Q: What surface does the binder cover? The target is a DUF3791 domain-containing protein from Eubacteriales, with the sequence MINEIIFMEIRLLGEFCQKYRMSRAAANDLFSKHKIWQYIESCYDTFHINGDEHNLEDISNVLKTKGAI

The starting design, an 83-residue minibinder, is GKVLELEIDYVVISKSGVPLELVSIKLKDSSDPNKIKLIFVFKTKNGKILEKEIIVPKSDKEKIHAMVGNPPDNVIDAVEKAQ

Structure prediction before any mutation:
């Protein structure tokens, strides 16, 4: 389970980078600063059932609410 | 143990300016249940596959994600020497 969570985090970070044309370093800083890693972990039961597109939109909405993107 | 593999297909530049092809990252259980193995899979110019592992605490999310984007210097150096 924990390895699967880390795997999903790495995958979603990479896809986020592709969507927003952002370096992995910048995206990692963004996710760390706004506690997105913690958010993904808290939502894992839902996230692993949903598709990546839905999960990225969910993450994007959280960041938009915080004014970060 | 189960191995999870994510395709990366990314060029990593060594300190000496040599481009190295990082083709994938593998995640594997370590003997310490609080740690995870990150295995960096490189492909040499001759098509040889080289793997280098780092063992990291599972709780250190920022370090794990930083290393995926920028493998540690000792990993890059070891791959360059073996190429």
């Amino acid at each position: 389970m924990i390895n699967e969570i880390i795997f999903m985090e790495i995958r979603l970070l990479g896809e986020f980078c592709q969507k927003y044309r952002m370096s992995r370093a910048a995206a990692n800083d963004l996710f760390s600063k706004h506690k997105i890693w913690q958010y993904i972990e808290s939502c894992y039961d839902t996230f692993h059932i949903n598709g990546d597109e839905h999960n990225l939109e969910d993450i994007s909405n959280v960041l938009k609410t915080k004014g970060a993107i | 143990g189960k191995v999870l593999e994510l395709e990366i297909d990314y060029v990593v530049i060594s300190k000496s300016g040599v481009p190295l092809e990082l083709v994938s990252i593998k995640l594997k259980d370590s003997s310490d249940p609080n740690k995870i193995k990150l295995i960096f899979v490189f492909k040499t110019k001759n098509g040889k596959i080289l793997e280098k592992e780092i063992i990291v605490p599972k709780s250190d999310k920022e370090k794990i994600h930083a290393m995926v984007g920028n493998p540690p210097d000792n990993v890059i150096d070891a791959v360059e020497k073996a190429q």

A: It covers a helical face where the target's hydrophobic Ile6, Phe7 and Ile10 lie near polar Asn3, Glu9 and Glu41. The binder meets it with strands and a helix. All structures and effects on binding here are computed, not measured. Each mutant is compared with the parent, the best design so far.

Q: What does G69A do in the binder's helix?

A: It is computed to be favorable and becomes the parent. Gly69 only grazes the target's Arg24, whereas alanine rests against Arg24 and Asn28, and the backbone of binder Val68 gains a hydrogen bond to Arg24. The methyl group probably fills a gap and steadies the helix.

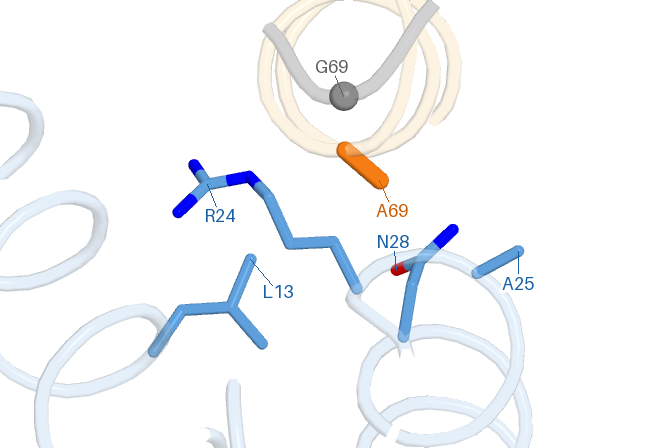
G69A near target Arg24 and Asn28, with the old side chain gray, the new one orange and target residues blue. These views use one predicted model apiece and draw its polar contacts as dashes; some don't hold up in repeat predictions, and the text doesn't count them.

Q: And K28Y, on the third strand?

A: This mutation is computed to be unfavorable and is dropped. Lysine brushes the target's Asn3, and tyrosine merely brushes Phe7. The cost may be indirect, since binder Leu4 loses Asn3 and Leu6 loses Phe7 and Arg11.

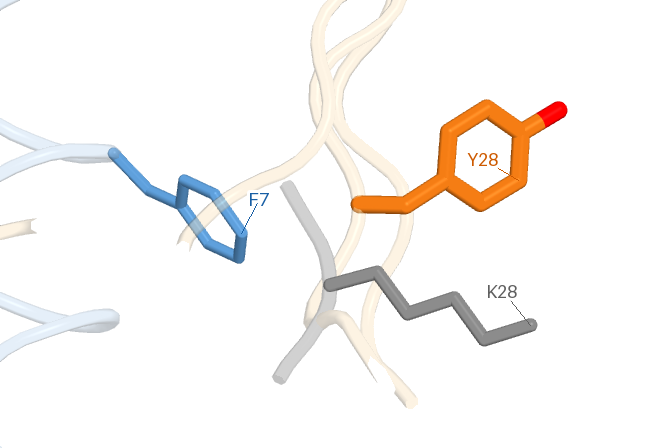
K28Y beside target Phe7.

Q: What about L6F, on the first strand?

A: The computed effect is unfavorable, so leucine stays. It lies against the target's Phe7, Ile10 and Arg11, while phenylalanine reaches Gly14 but gives up Phe7. The ring may be too bulky to settle here.

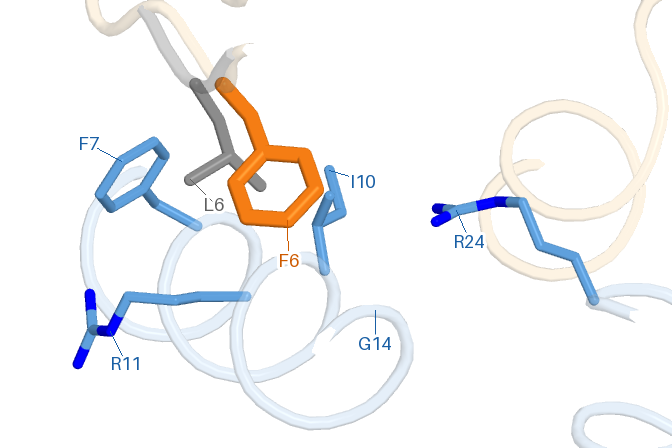
L6F with target Phe7, Ile10, Arg11 and Gly14.

Q: How does A69S fare?

A: It is computed to be neutral, and alanine is retained. Serine sits against the target's Arg24 and Asn28 just as alanine does, suggesting that a small side chain suffices, with or without a hydroxyl.

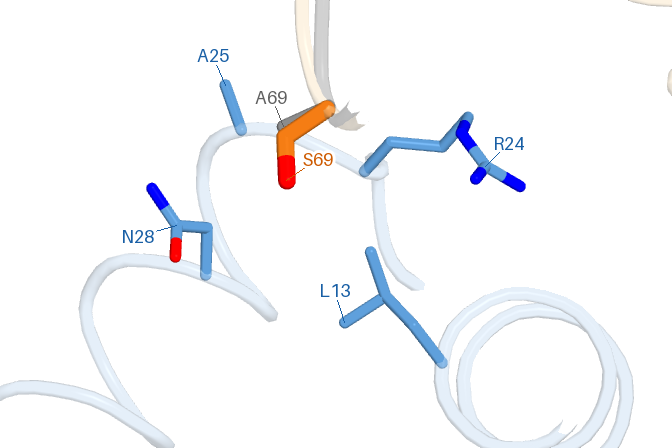
A69S next to target Arg24 and Asn28.

Q: What happens with L6A?

A: The mutant is computed to be favorable and takes over as parent. Alanine keeps the target's Phe7 and Ile10 but releases Arg11. Meanwhile Arg24 gains contact with binder Ile8 and a hydrogen bond to the Ala69 backbone. Less bulk may let the binder seat better.

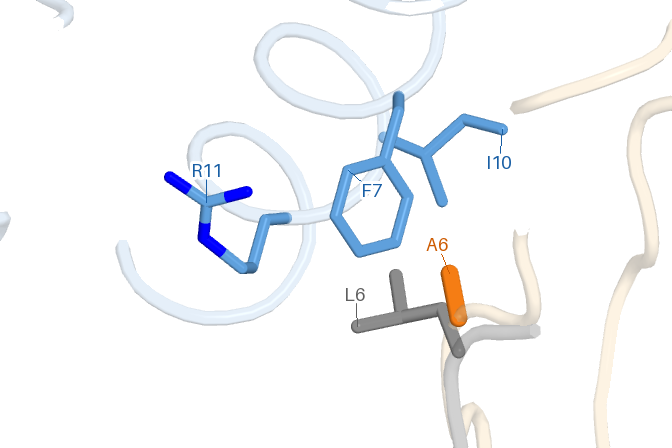
L6A facing target Phe7, Ile10 and Arg11.

Q: And Y10K, on the binder's second strand?

A: The prediction is essentially unchanged, so tyrosine remains. Either side chain lies along the target's Arg24, although with lysine that arginine loses its contacts with binder Ile8 and the Ala69 backbone. The ring seems dispensable in this parent.

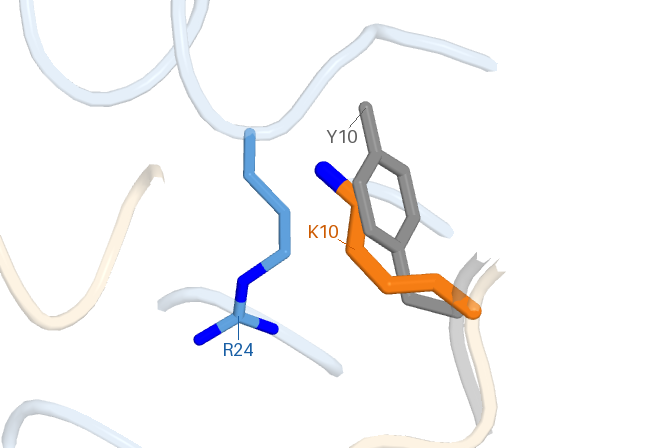
Y10K alongside target Arg24.

Q: What does H65Q do in the helix?

A: It is computed to be strongly unfavorable and is discarded. His65 hydrogen-bonds to the target's Glu9 and presses against both Glu9 and Trp37; glutamine keeps only Trp37. Although glutamine can also donate hydrogen bonds, it apparently lacks the ring's geometry for engaging this carboxylate.

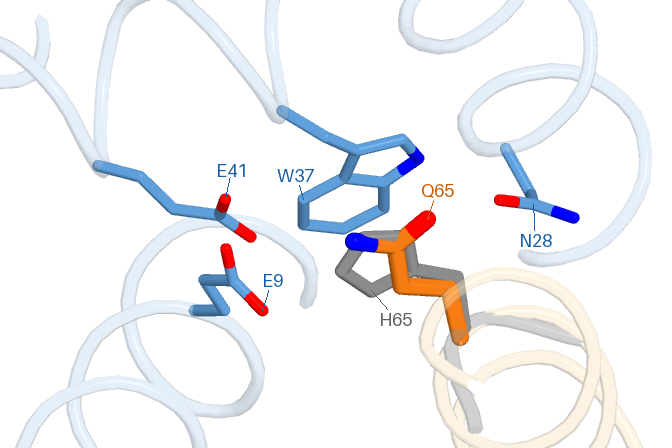
H65Q among target Glu9, Asn28, Trp37 and Glu41.

Q: What about I8V, in a binder loop?

A: Valine is computed to be favorable and is carried forward. Isoleucine leans on the target's Arg24, whereas valine only skims Ile10. Elsewhere, binder Tyr10 now hydrogen-bonds to Arg24, Ile25 meets Ile10, and His65 gains a hydrogen bond to Glu41 while losing its packing against Glu9. The shorter side chain plausibly makes room for these adjustments.

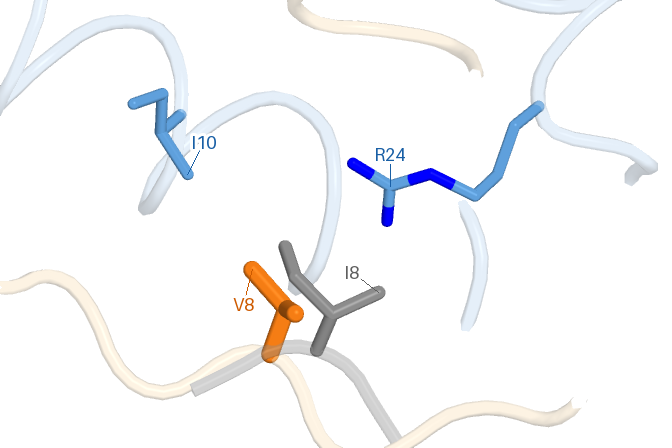
I8V near target Ile10 and Arg24.

Q: How does L4F turn out, on the first strand?

A: It is computed to be unfavorable, and the parent keeps leucine. Both residues cover the target's Asn3, Glu4 and Phe7. Binder Val68 loses Leu13 and His65 regains packing against Glu9, but these shifts do not clearly explain the result.

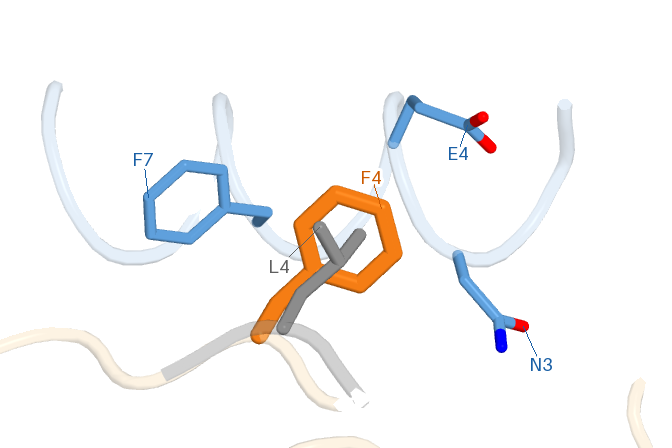
L4F with target Asn3, Glu4 and Phe7.

Q: And V68A, in the helix?

A: This too is computed to be unfavorable and is set aside. Valine touches the target's Ile10 and Leu13; alanine keeps the backbone bond to Arg24 but reaches only Ile10. It probably leaves this hydrophobic patch underfilled.

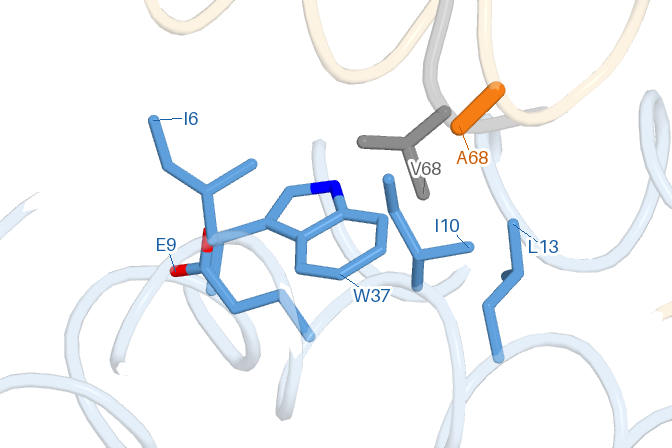
V68A opposite target Ile10 and Leu13.

Q: What about V68M?

A: Methionine is computed to be neutral, so valine stays. It holds the target's Ile10 and Leu13 and extends to Glu9 and Trp37. As with alanine, hydrogen bonds from binder Tyr10 and Ala69 to Arg24, and from His65 to Glu41, disappear. The extra packing may offset losses that alanine cannot.

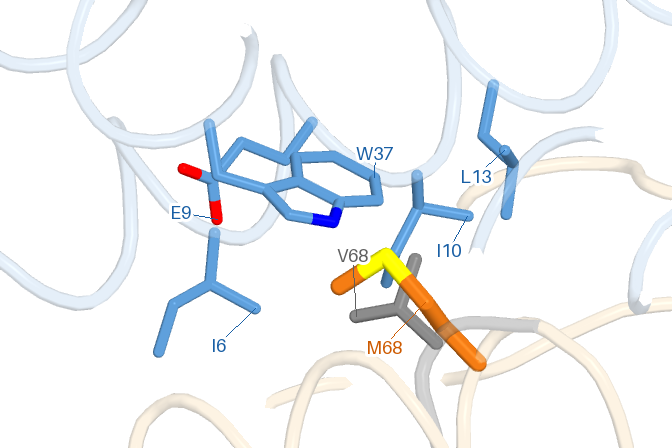
V68M with target Glu9, Ile10, Leu13 and Trp37.

Q: What does V8Y do?

A: The computed effect is strongly unfavorable, and valine is kept. Where valine skims the target's Ile10, tyrosine hydrogen-bonds to its backbone and lies against it and Arg24. However, binder Ala6 and Ile25 lose Ile10, and Leu4 loses Glu4. The ring seems to win its contacts by displacing others.

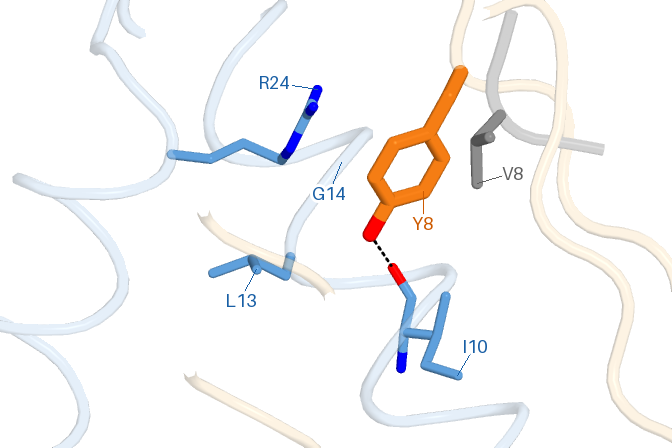
V8Y beside target Ile10 and Arg24.

Q: And K58E, in the loop before the helix?

A: It is computed to make little difference and is not adopted. Lysine rests on the target's Ile2, glutamate hardly reaches it, and binder Ile36 loses Asn3. Neither the charge nor these contacts appear decisive.

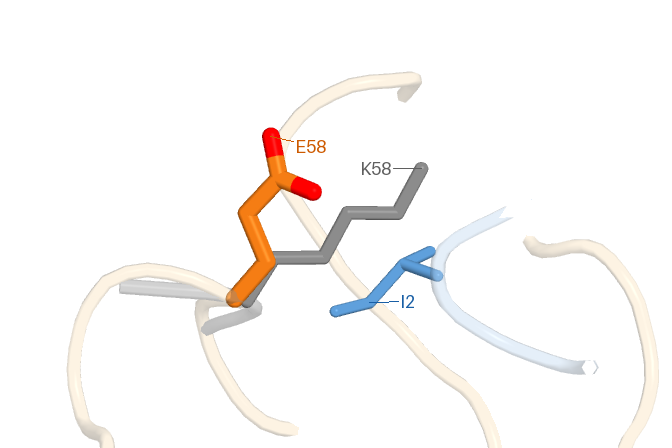
K58E near target Ile2.

Q: How does A6H fare?

A: Histidine is computed to be highly unfavorable, leaving alanine in place. It keeps the target's Phe7 and Ile10 and adds Arg11, but binder Leu4 loses Asn3 and Glu4, and Tyr10 loses its hydrogen bond to Arg24. Together with leucine and phenylalanine, this suggests that bulk here disturbs the fit.

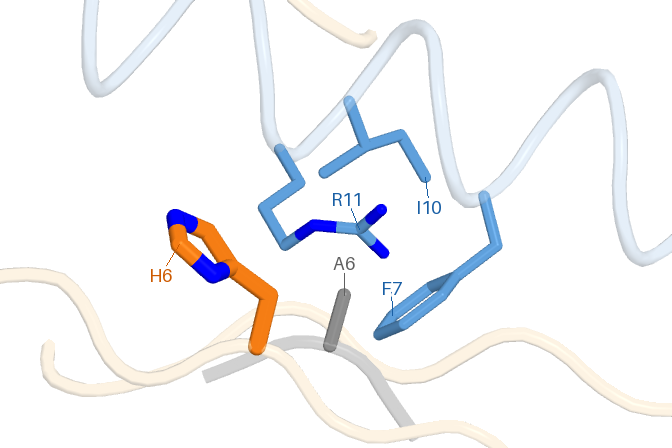
A6H facing target Phe7, Ile10 and Arg11.

Q: What about L27T, on the third strand?

A: It is computed to be strongly unfavorable and is rejected. Leu27 nestles among the target's Asn3, Ile6, Phe7 and Ile10, all of which threonine only grazes. A shorter, more polar side chain likely leaves this largely hydrophobic site poorly filled.

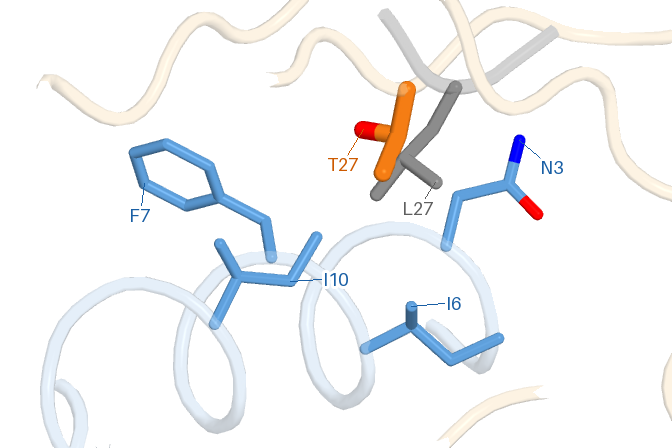
L27T amid target Asn3, Ile6, Phe7 and Ile10.

Q: And L27W?

A: Tryptophan is also computed to be strongly unfavorable, so leucine remains. It keeps the target's Ile6 and Ile10 but loses Asn3 and Phe7, while binder Ile25 and Ile36 lose their holds on Ile10 and Asn3. Shape evidently matters as well as hydrophobicity.

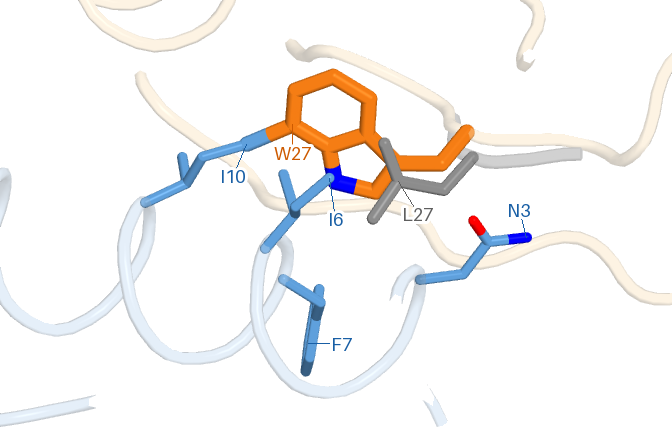
L27W amid target Asn3, Ile6, Phe7 and Ile10.

Q: Which design comes out best?

A: The one carrying G69A, L6A and I8V. Its interface is confidently predicted and computed to be far more favorable than the starting one. Its sequence is GKVLEAEVDYVVISKSGVPLELVSIKLKDSSDPNKIKLIFVFKTKNGKILEKEIIVPKSDKEKIHAMVANPPDNVIDAVEKAQ

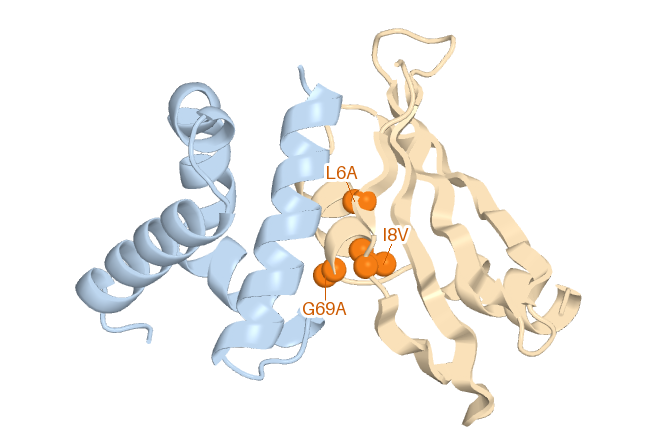
The final complex, with the target pale blue, the binder pale orange and side chains that differ from the start as orange spheres.

Q: What does this target want from a binder?

A: The predictions favor well-fitted aliphatic side chains over the target's Ile6, Phe7, Ile10 and Leu13: leucine at binder positions 4 and 27, and valine or methionine at 68. They favor histidine at 65, hydrogen-bonding to the target's Glu9 and Glu41. Binder Asp29 also bonds to Asn3 and Lys61 forms a salt bridge with Glu41, though neither is tested by mutation.

Small residues do best at binder positions 6, 8 and 69: alanine, valine, and alanine or serine, respectively. Positions 10 and 58 tolerate the swaps tried. The predictions argue against rings at 4, 6, 8, 27 and 28, shrinking 27 or 68, and glutamine at 65. A side chain that adds contacts of its own can still be unfavorable if its neighbors lose theirs.